# Mutating a minibinder against an Enterobacteriaceae DNA-binding protein

The target is a DNA-binding protein from Enterobacteriaceae.

Target sequence: MNTQLTISEESLLAIYPYRDNKGRHILEESIEDYAERTNQTIRAVQGQADRGTLPVIQTGRYGKRKINLYAIFLQTIIHAEKYVLMTK

Starting binder: SRLARTIRKLLQYMRELMRFYDENQDEDGEGNLGIPPMIILYPVVKYLVKELAERVDPEEARRLARELEEIYRAFERRVEENKQ

Backbone model:
């Protein structure tokens, strides 16, 4: 992955904050866990997913939707880079 | 330095995210959209401050590090208070 902030891929992996109790990267989580962690109702999170503002992973039409934490991480980096480029 | 300017812009962005969080607490979950970016940006900016300290300007890095910690601590307190 290339960023405008000049952060190596190795450093980005070290920076990634979502980890289990053994320190392994977590790339997704349930809507329920995400809602609790972000102090939102499950309905609010479902709405965000429905509108496309919150990236999700779903396997097949009957699969349970999960929050794509890795996509959120990448989106945040991209938005921050755009902000740096746009200001002053 | 260019790195210091980038860090200052990112700190400004974090302040704007905190303002967004504060101003949208009456919305059905919209203000809390600011929580994941803050959690992610904290280690990003911390990494960049470390690079500034090691390679360019340790005195400015210390000032920016203090500012980063103040912003993030204030954010954590706001989130914790809203959980009760």
């Amino acid at each position: 992955m290339n960023t405008q902030l000049t952060i190596s891929e190795e450093s980005l992996l070290a920076i990634y904050p979502y980890r289990d109790n053994k320190g392994r990267h977590i790339l997704e989580e349930s809507i329920e866990d995400y809602a609790e962690r972000t102090n939102q109702t499950i309905r609010a999170v479902q709405g965000q997913a429905d509108r496309g503002t919150l990236p999700v992973i779903q396997t097949g039409r009957y699969g349970k939707r999960k929050i794509n934490l890795y996509a959120i991480f990448l989106q945040t980096i991209i938005h921050a880079e755009k902000y740096v480029l746009m200001t002053k | 330095s260019r790195l210091a300017r980038t860090i200052r812009k990112l700190l400004q962005y974090m302040r704007e995210l905190m303002r967004f969080y504060d101003e949208n607490q009456d919305e059905d979950g919209e203000g809390n959209l600011g929580i994941p970016p803050m959690i992610i940006l904290y280690p990003v900016v911390k990494y960049l401050v470390k690079e500034l300290a090691e390679r360019v300007d340790p005195e400015e890095a210390r000032r920016l590090a203090r500012e980063l910690e103040e912003i993030y601590r204030a954010f954590e307190r706001r989130v914790e208070e809203n959980k009760q």

Every structure and outcome described here is computed rather than measured.

## V44I and L48I

What do isoleucines at these sites on binder helix 2 do to the starting design, our first parent?

Result: Predicted binding is about the same. Val44 only grazes the target, whereas Ile44 rests against target Leu12. Ile48 inherits Leu48's contact with target Ile7. Both sites seem to accept a similar hydrophobic side chain, but the parent stays.

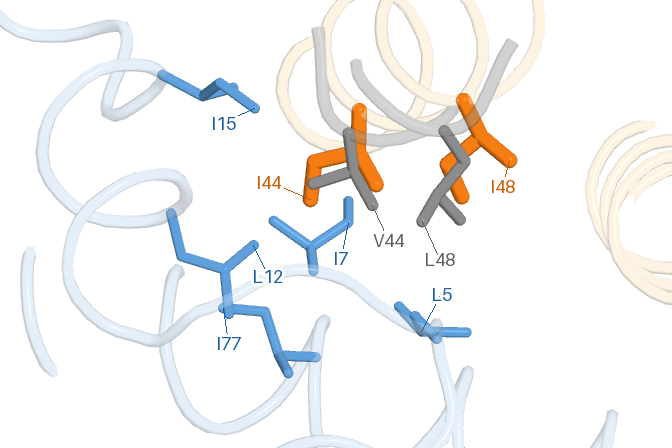
V44I and L48I near target Leu5, Ile7, Leu12, Ile15 and Ile77, with old side chains gray, new ones orange and target residues blue. Each close-up shows one of several predicted models, with close polar atoms joined by dashes; the text counts only contacts that most of the models share.

## E30D and L48A

What if these helix 2 side chains are shortened?

Result: The modelled interaction gets weaker, and both mutations are dropped. Asp30 preserves Glu30's salt bridge to target Arg51, but Ala48 no longer reaches target Ile7. That lost hydrophobic contact is the likelier cause, though the pair cannot be separated.

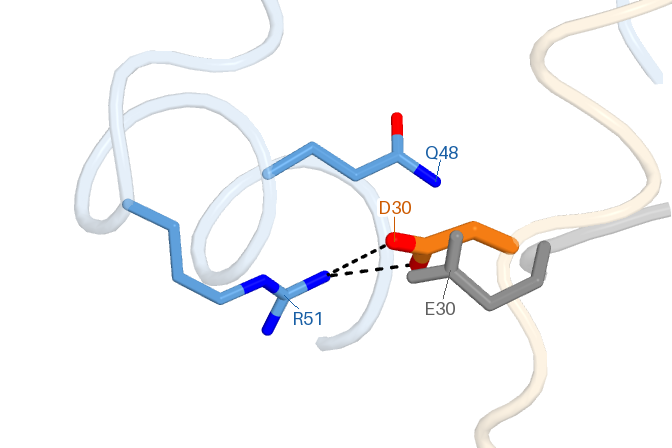
E30D beside target Gln48 and Arg51.

## L33I and L48I

Does it matter where these helix 2 side chains branch?

Result: Predicted binding holds steady, so the parent remains. The isoleucines take over the leucines' contacts, position 33 with target Gln48 and position 48 with target Ile7.

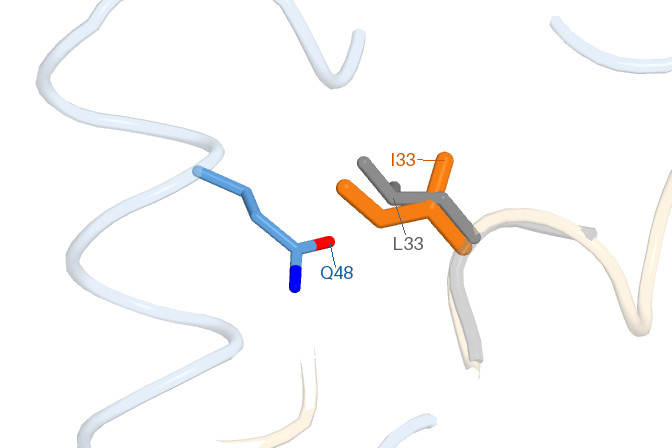
L33I beside target Gln48.

## G29Y and K83D

How do a loop tyrosine and a charge reversal in helix 3 fare?

Result: The modelled interaction is about as strong, and neither mutation is kept. Gly29 brushes the target, and Tyr29 finds no lasting partner. Asp83 largely gives up Lys83's contact with target Asn39. Binder Glu30's salt bridge also disappears, suggesting it is dispensable here.

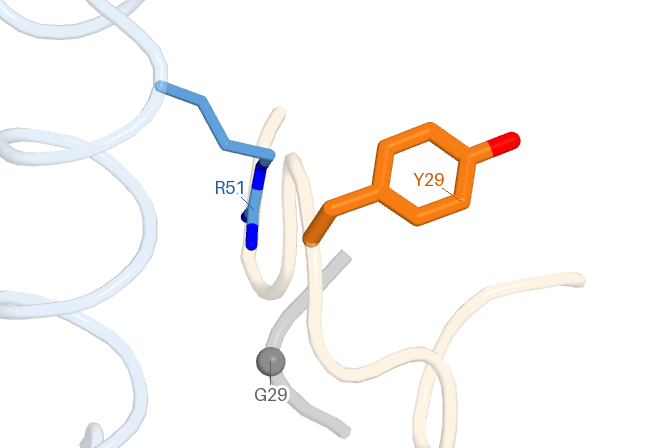
G29Y near target Arg51, with the parent laid onto the variant's pose.

## T6P and L41E

What follows from proline in helix 1 and glutamate in helix 2?

Result: The pair is predicted to weaken binding greatly and is discarded. In the parent, Thr6 touches target Val84 and Leu41 lies against target Thr76. The variant has no reliably modelled placement. Proline may disrupt its helix, glutamate may bury a charge, or both.

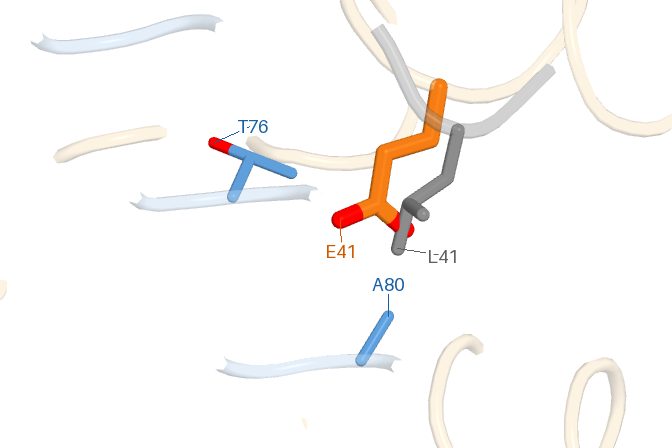
L41E near target Thr76 and Ala80, with the variant laid onto the parent's pose.

## G34V and P37N

What happens when helix 2 exchanges a glycine and a proline for valine and asparagine?

Result: The modelled interaction gets stronger, and this variant becomes the parent. Pro37 hardly meets target Thr76, while Asn37 sits against it and forms a hydrogen bond. Position 34 has no stable target contact before or after. The gain could come from the new bond or from altered backbone preferences at either site.

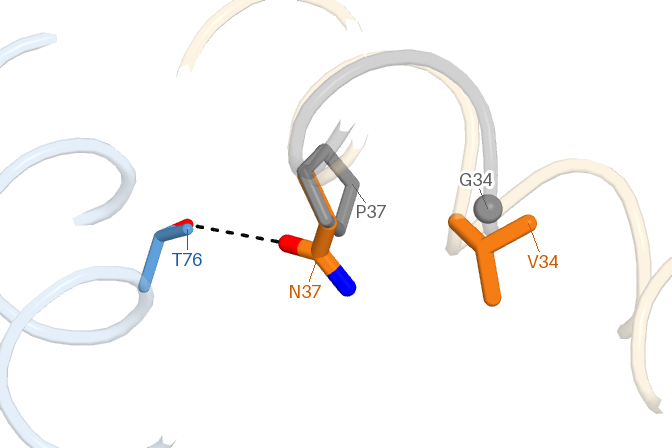
P37N and G34V with target Thr76.

## L10W and I39L

What comes of a larger side chain in helix 1 and an isomer swap in helix 2?

Result: Predicted binding barely moves, and the parent stands. Trp10 keeps Leu10's contacts with target Ala80 and Val84 but trades target Leu5 for Glu81. Leu39 touches target Tyr18 as well as Ile39's partner, Pro17. Losses elsewhere, including binder Lys9's hydrogen bond to the target Val84 backbone, may offset these gains.

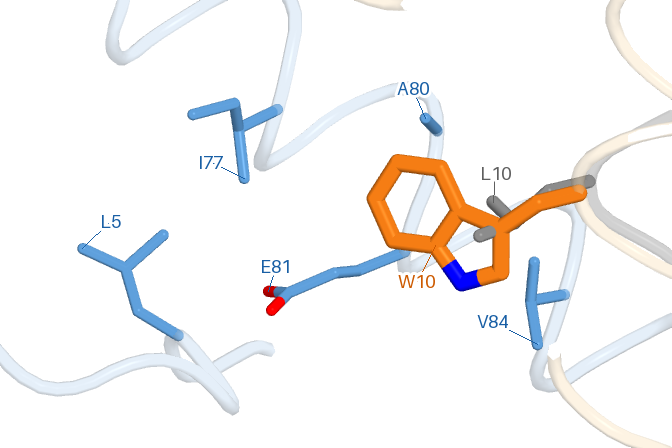
L10W among target Leu5, Ile77, Ala80, Glu81 and Val84.

## P36D and R78E

How does the binder respond to new acids in helices 2 and 3?

Result: This pair is predicted to strengthen binding greatly, and both mutations pass into the new parent. Pro36 leans on target Ile72, whereas Asp36 hydrogen-bonds to target Tyr18 and forms a salt bridge with target Arg37. Binder Glu30 and Asn32 also gain hydrogen bonds.

A carboxylate suits a neighboring hydroxyl and positive charge, making Asp36 the likelier contributor. Position 78 makes no steady target contact with either side chain, but an indirect effect remains possible.

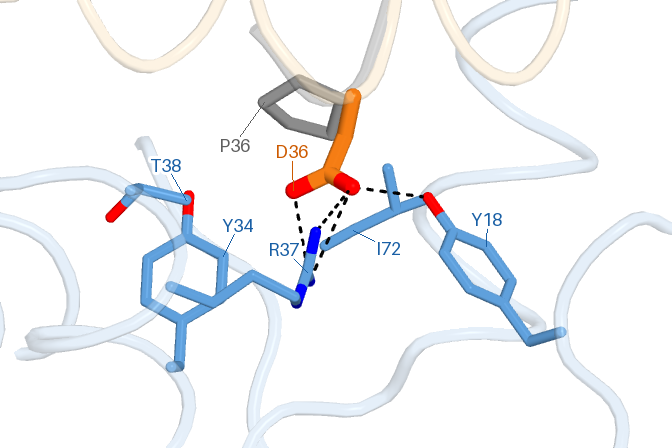
P36D among target Tyr18, Tyr34, Arg37, Thr38 and Ile72.

## D36F and Y47F

What do phenylalanines do at these helix 2 positions?

Result: The modelled interaction gets much weaker, so the parent is retained. Phe36 nestles against target Tyr18, Tyr34, Leu69 and Ile72 but cannot make Asp36's hydrogen bond or salt bridge. Phe47 keeps Tyr47's packing on target Ile7, Ser11 and Ile15, without the hydrogen bond to Ser11. Added hydrophobic contact apparently cannot replace the polar pairings, though either mutation could dominate.

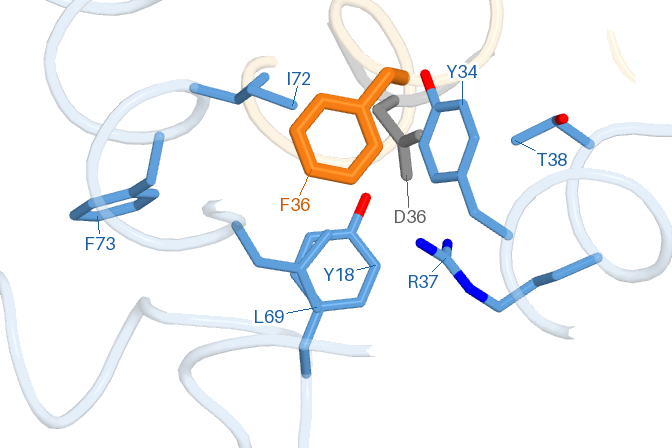
D36F among target Tyr18, Tyr34, Arg37, Leu69 and Ile72.

## R2H and I40K

What about histidine early in helix 1 and lysine in helix 2?

Result: Predicted binding falls sharply, and neither mutation survives. Position 2 stays clear of the target. Ile40 fills a largely hydrophobic patch of target Pro17, Tyr18, Ile72, Phe73 and Thr76. Lys40 loses Pro17 and hydrogen-bonds to Thr76, probably poor compensation for putting a charge there.

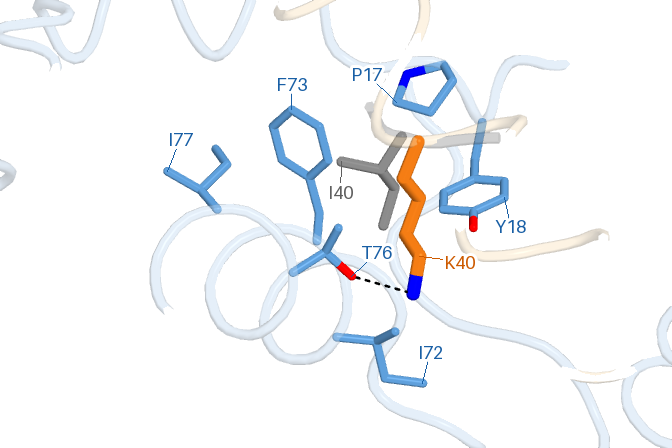
I40K among target Pro17, Tyr18, Ile72, Phe73 and Thr76.

## Y13I and I40Q

How does isoleucine in helix 1 combine with glutamine in helix 2?

Result: The combination is predicted to weaken binding severely and is set aside. No dependable complex emerges, so the new contacts are unknown. Ile13 removes the ring lying on target Ala80 and Tyr83, while Gln40 brings a polar amide to Ile40's hydrophobic site. The latter echoes the lysine variant, but Ile13 may contribute.

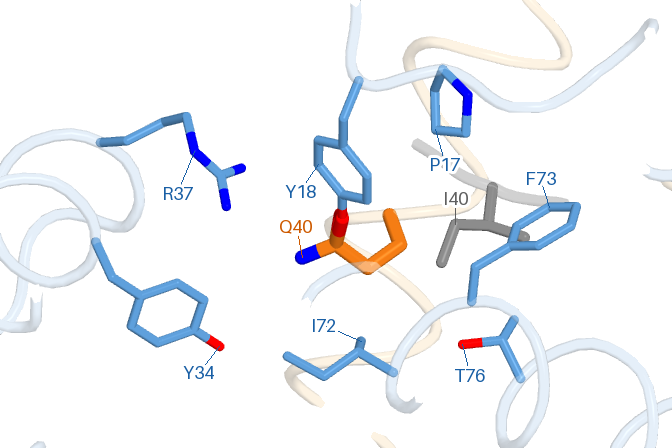
I40Q near target Pro17, Tyr18, Ile72, Phe73 and Thr76.

## T6R and K83R

What do arginines in helices 1 and 3 change?

Result: Predicted strength is essentially unchanged, as is the parent. Binder Arg6 keeps threonine's contact with target Val84 and adds hydrogen bonds to target Thr6 and the Gln4 backbone. Arg83 exchanges Lys83's contact with target Asn39 for bonds to the target backbone at Glu36 and Arg37. Such bonds may gain little if they merely replace bonds to water.

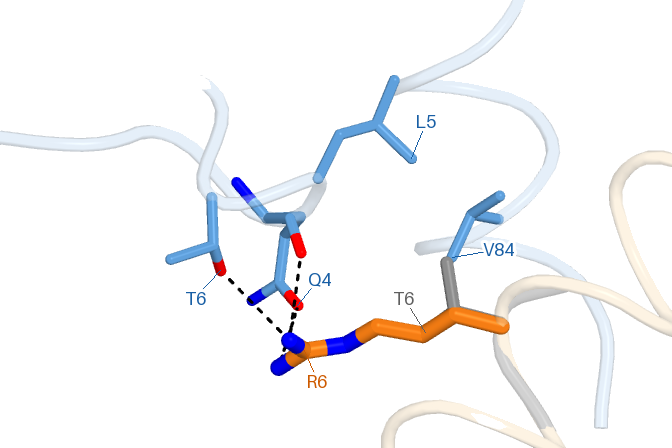
T6R near target Gln4, Leu5, Thr6 and Val84.

## Y13F and N37K

What if helix 1 loses a hydroxyl and helix 2 gains a lysine?

Result: The modelled interaction stays level, and the parent continues. Phe13 covers target Ala80 and Tyr83, as Tyr13 does, and adds His79. Lys37 touches target Thr76 without Asn37's hydrogen bond. Neither the hydroxyl nor that bond appears essential.

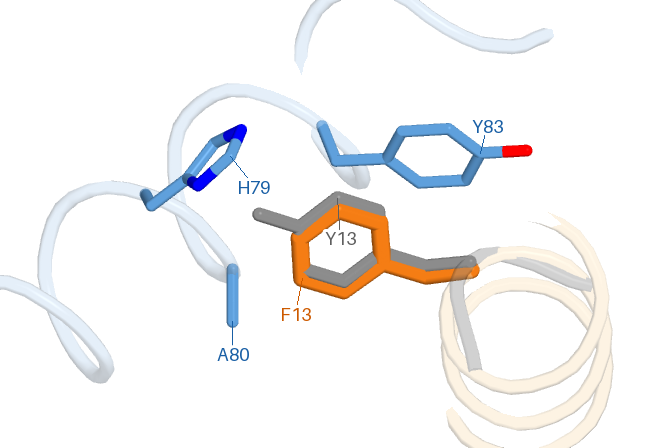
Y13F beside target His79, Ala80 and Tyr83.

## I40V and L48I

How do valine and isoleucine fare at these helix 2 sites?

Result: Binding is predicted to be similar, and neither mutation is adopted. Val40 loses target Pro17 and Ile72 but retains Tyr18, Phe73 and Thr76. Position 48 shifts from target Ile7 to Leu5. Set beside the lysine and glutamine variants, this suggests that hydrophobicity matters more than exact size at position 40.

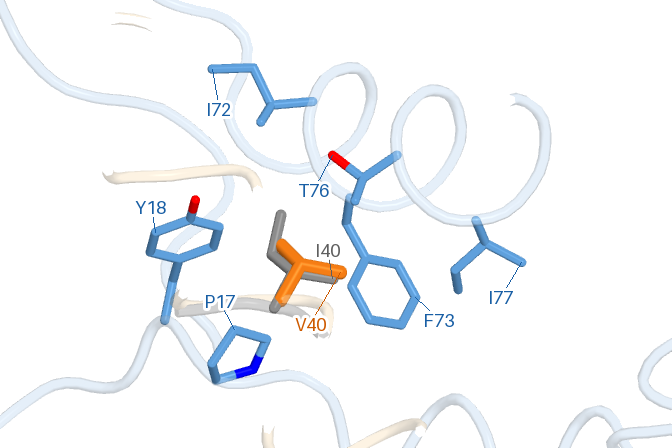
I40V among target Pro17, Tyr18, Ile72, Phe73 and Thr76.

## R2H and Y13M

What is the effect of histidine and methionine in helix 1?

Result: There is no clear predicted change, so the parent stays. Position 2 again makes no steady contact. Met13 keeps Tyr13's partners, target Ala80 and Tyr83, and reaches His79, so a ring seems optional. Tolerance of R2H here also points to I40K as the cause of the earlier loss.

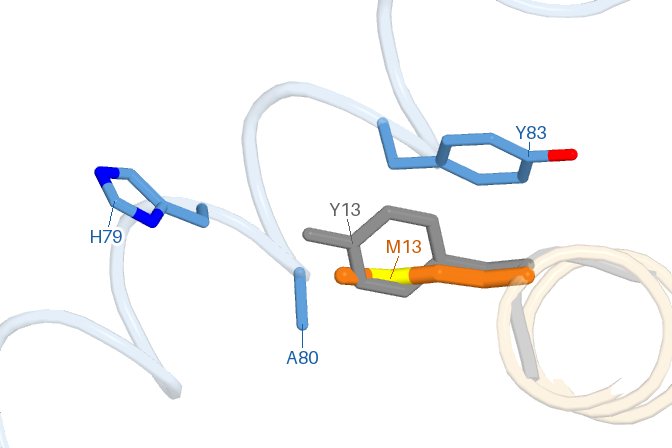
Y13M beside target His79, Ala80 and Tyr83.

## Y13M and I39E

What if the same methionine accompanies a glutamate in helix 2?

Result: The modelled interaction gets weaker, and the variant is dropped. Met13 makes the same contacts as in the previous variant, which implicates I39E. Glu39 forms a salt bridge with target Arg37 but abandons Ile39's packing on target Pro17 and Tyr18. That packing is probably worth more than another acid near binder Asp36.

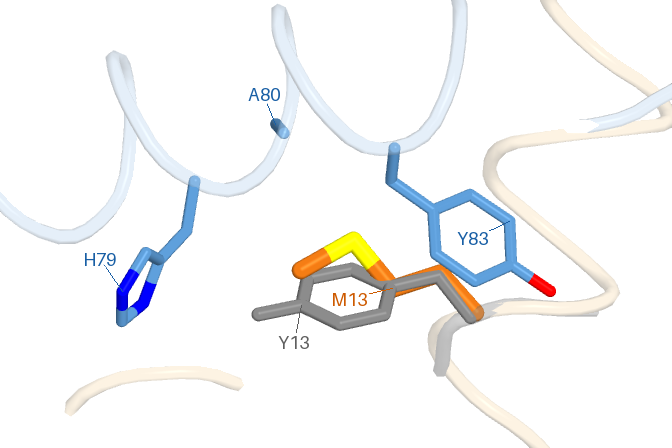
Y13M with target His79, Ala80 and Tyr83.

## Y13L and P43R

How do leucine in helix 1 and arginine in helix 2 compare with the parent?

Result: Predicted binding is comparable, and neither mutation is carried forward. Leu13 preserves Tyr13's contacts with target Ala80 and Tyr83. Arg43 keeps Pro43's contact with target Ile15, adds Pro17 and hydrogen-bonds to the target backbone at Ala14 and Ile15. Repulsion from nearby target Arg19 may cancel the benefit.

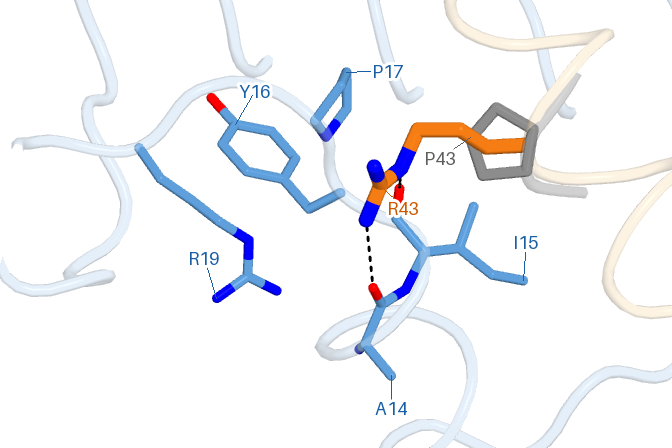
P43R near target Ala14, Ile15, Pro17 and Arg19.

## What this target wants from a binder

The best design carries G34V, P36D, P37N and R78E, and is predicted to bind far more strongly than the starting design.

Final binder: SRLARTIRKLLQYMRELMRFYDENQDEDGEGNLVIDNMIILYPVVKYLVKELAERVDPEEARRLARELEEIYRAFEREVEENKQ

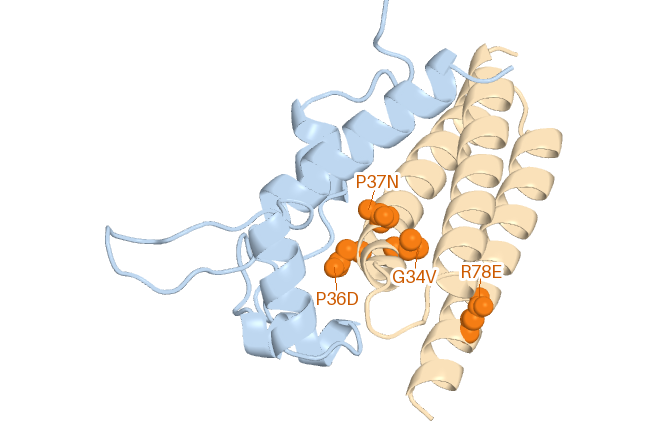
The final complex, with the target pale blue, the binder pale orange and side chains that differ from the start as orange spheres.

On binder helix 2, the predictions favor isoleucine or valine at position 40, facing the target patch around Phe73, and isoleucine or leucine at 39 and 48. They favor aspartate at 36, paired with target Tyr18 and Arg37, and support keeping Leu41 and Tyr47, although none of these last three is tested alone. Position 37 accepts asparagine or lysine beside target Thr76.

Helix 1 covers target Ala80, Tyr83 and Val84. There, position 10 accepts leucine or tryptophan, and position 13 accepts tyrosine, phenylalanine, methionine or leucine. Binder Lys9, Gln12, Glu16, Glu30 and Asn32 supply further polar contacts.

The predictions argue against charged or polar side chains at 40, glutamate at 39, and the pairs T6P with L41E, E30D with L48A, and D36F with Y47F. They favor preserving the hydrophobic center of the interface and placing polar groups where they meet a partner without displacing that packing.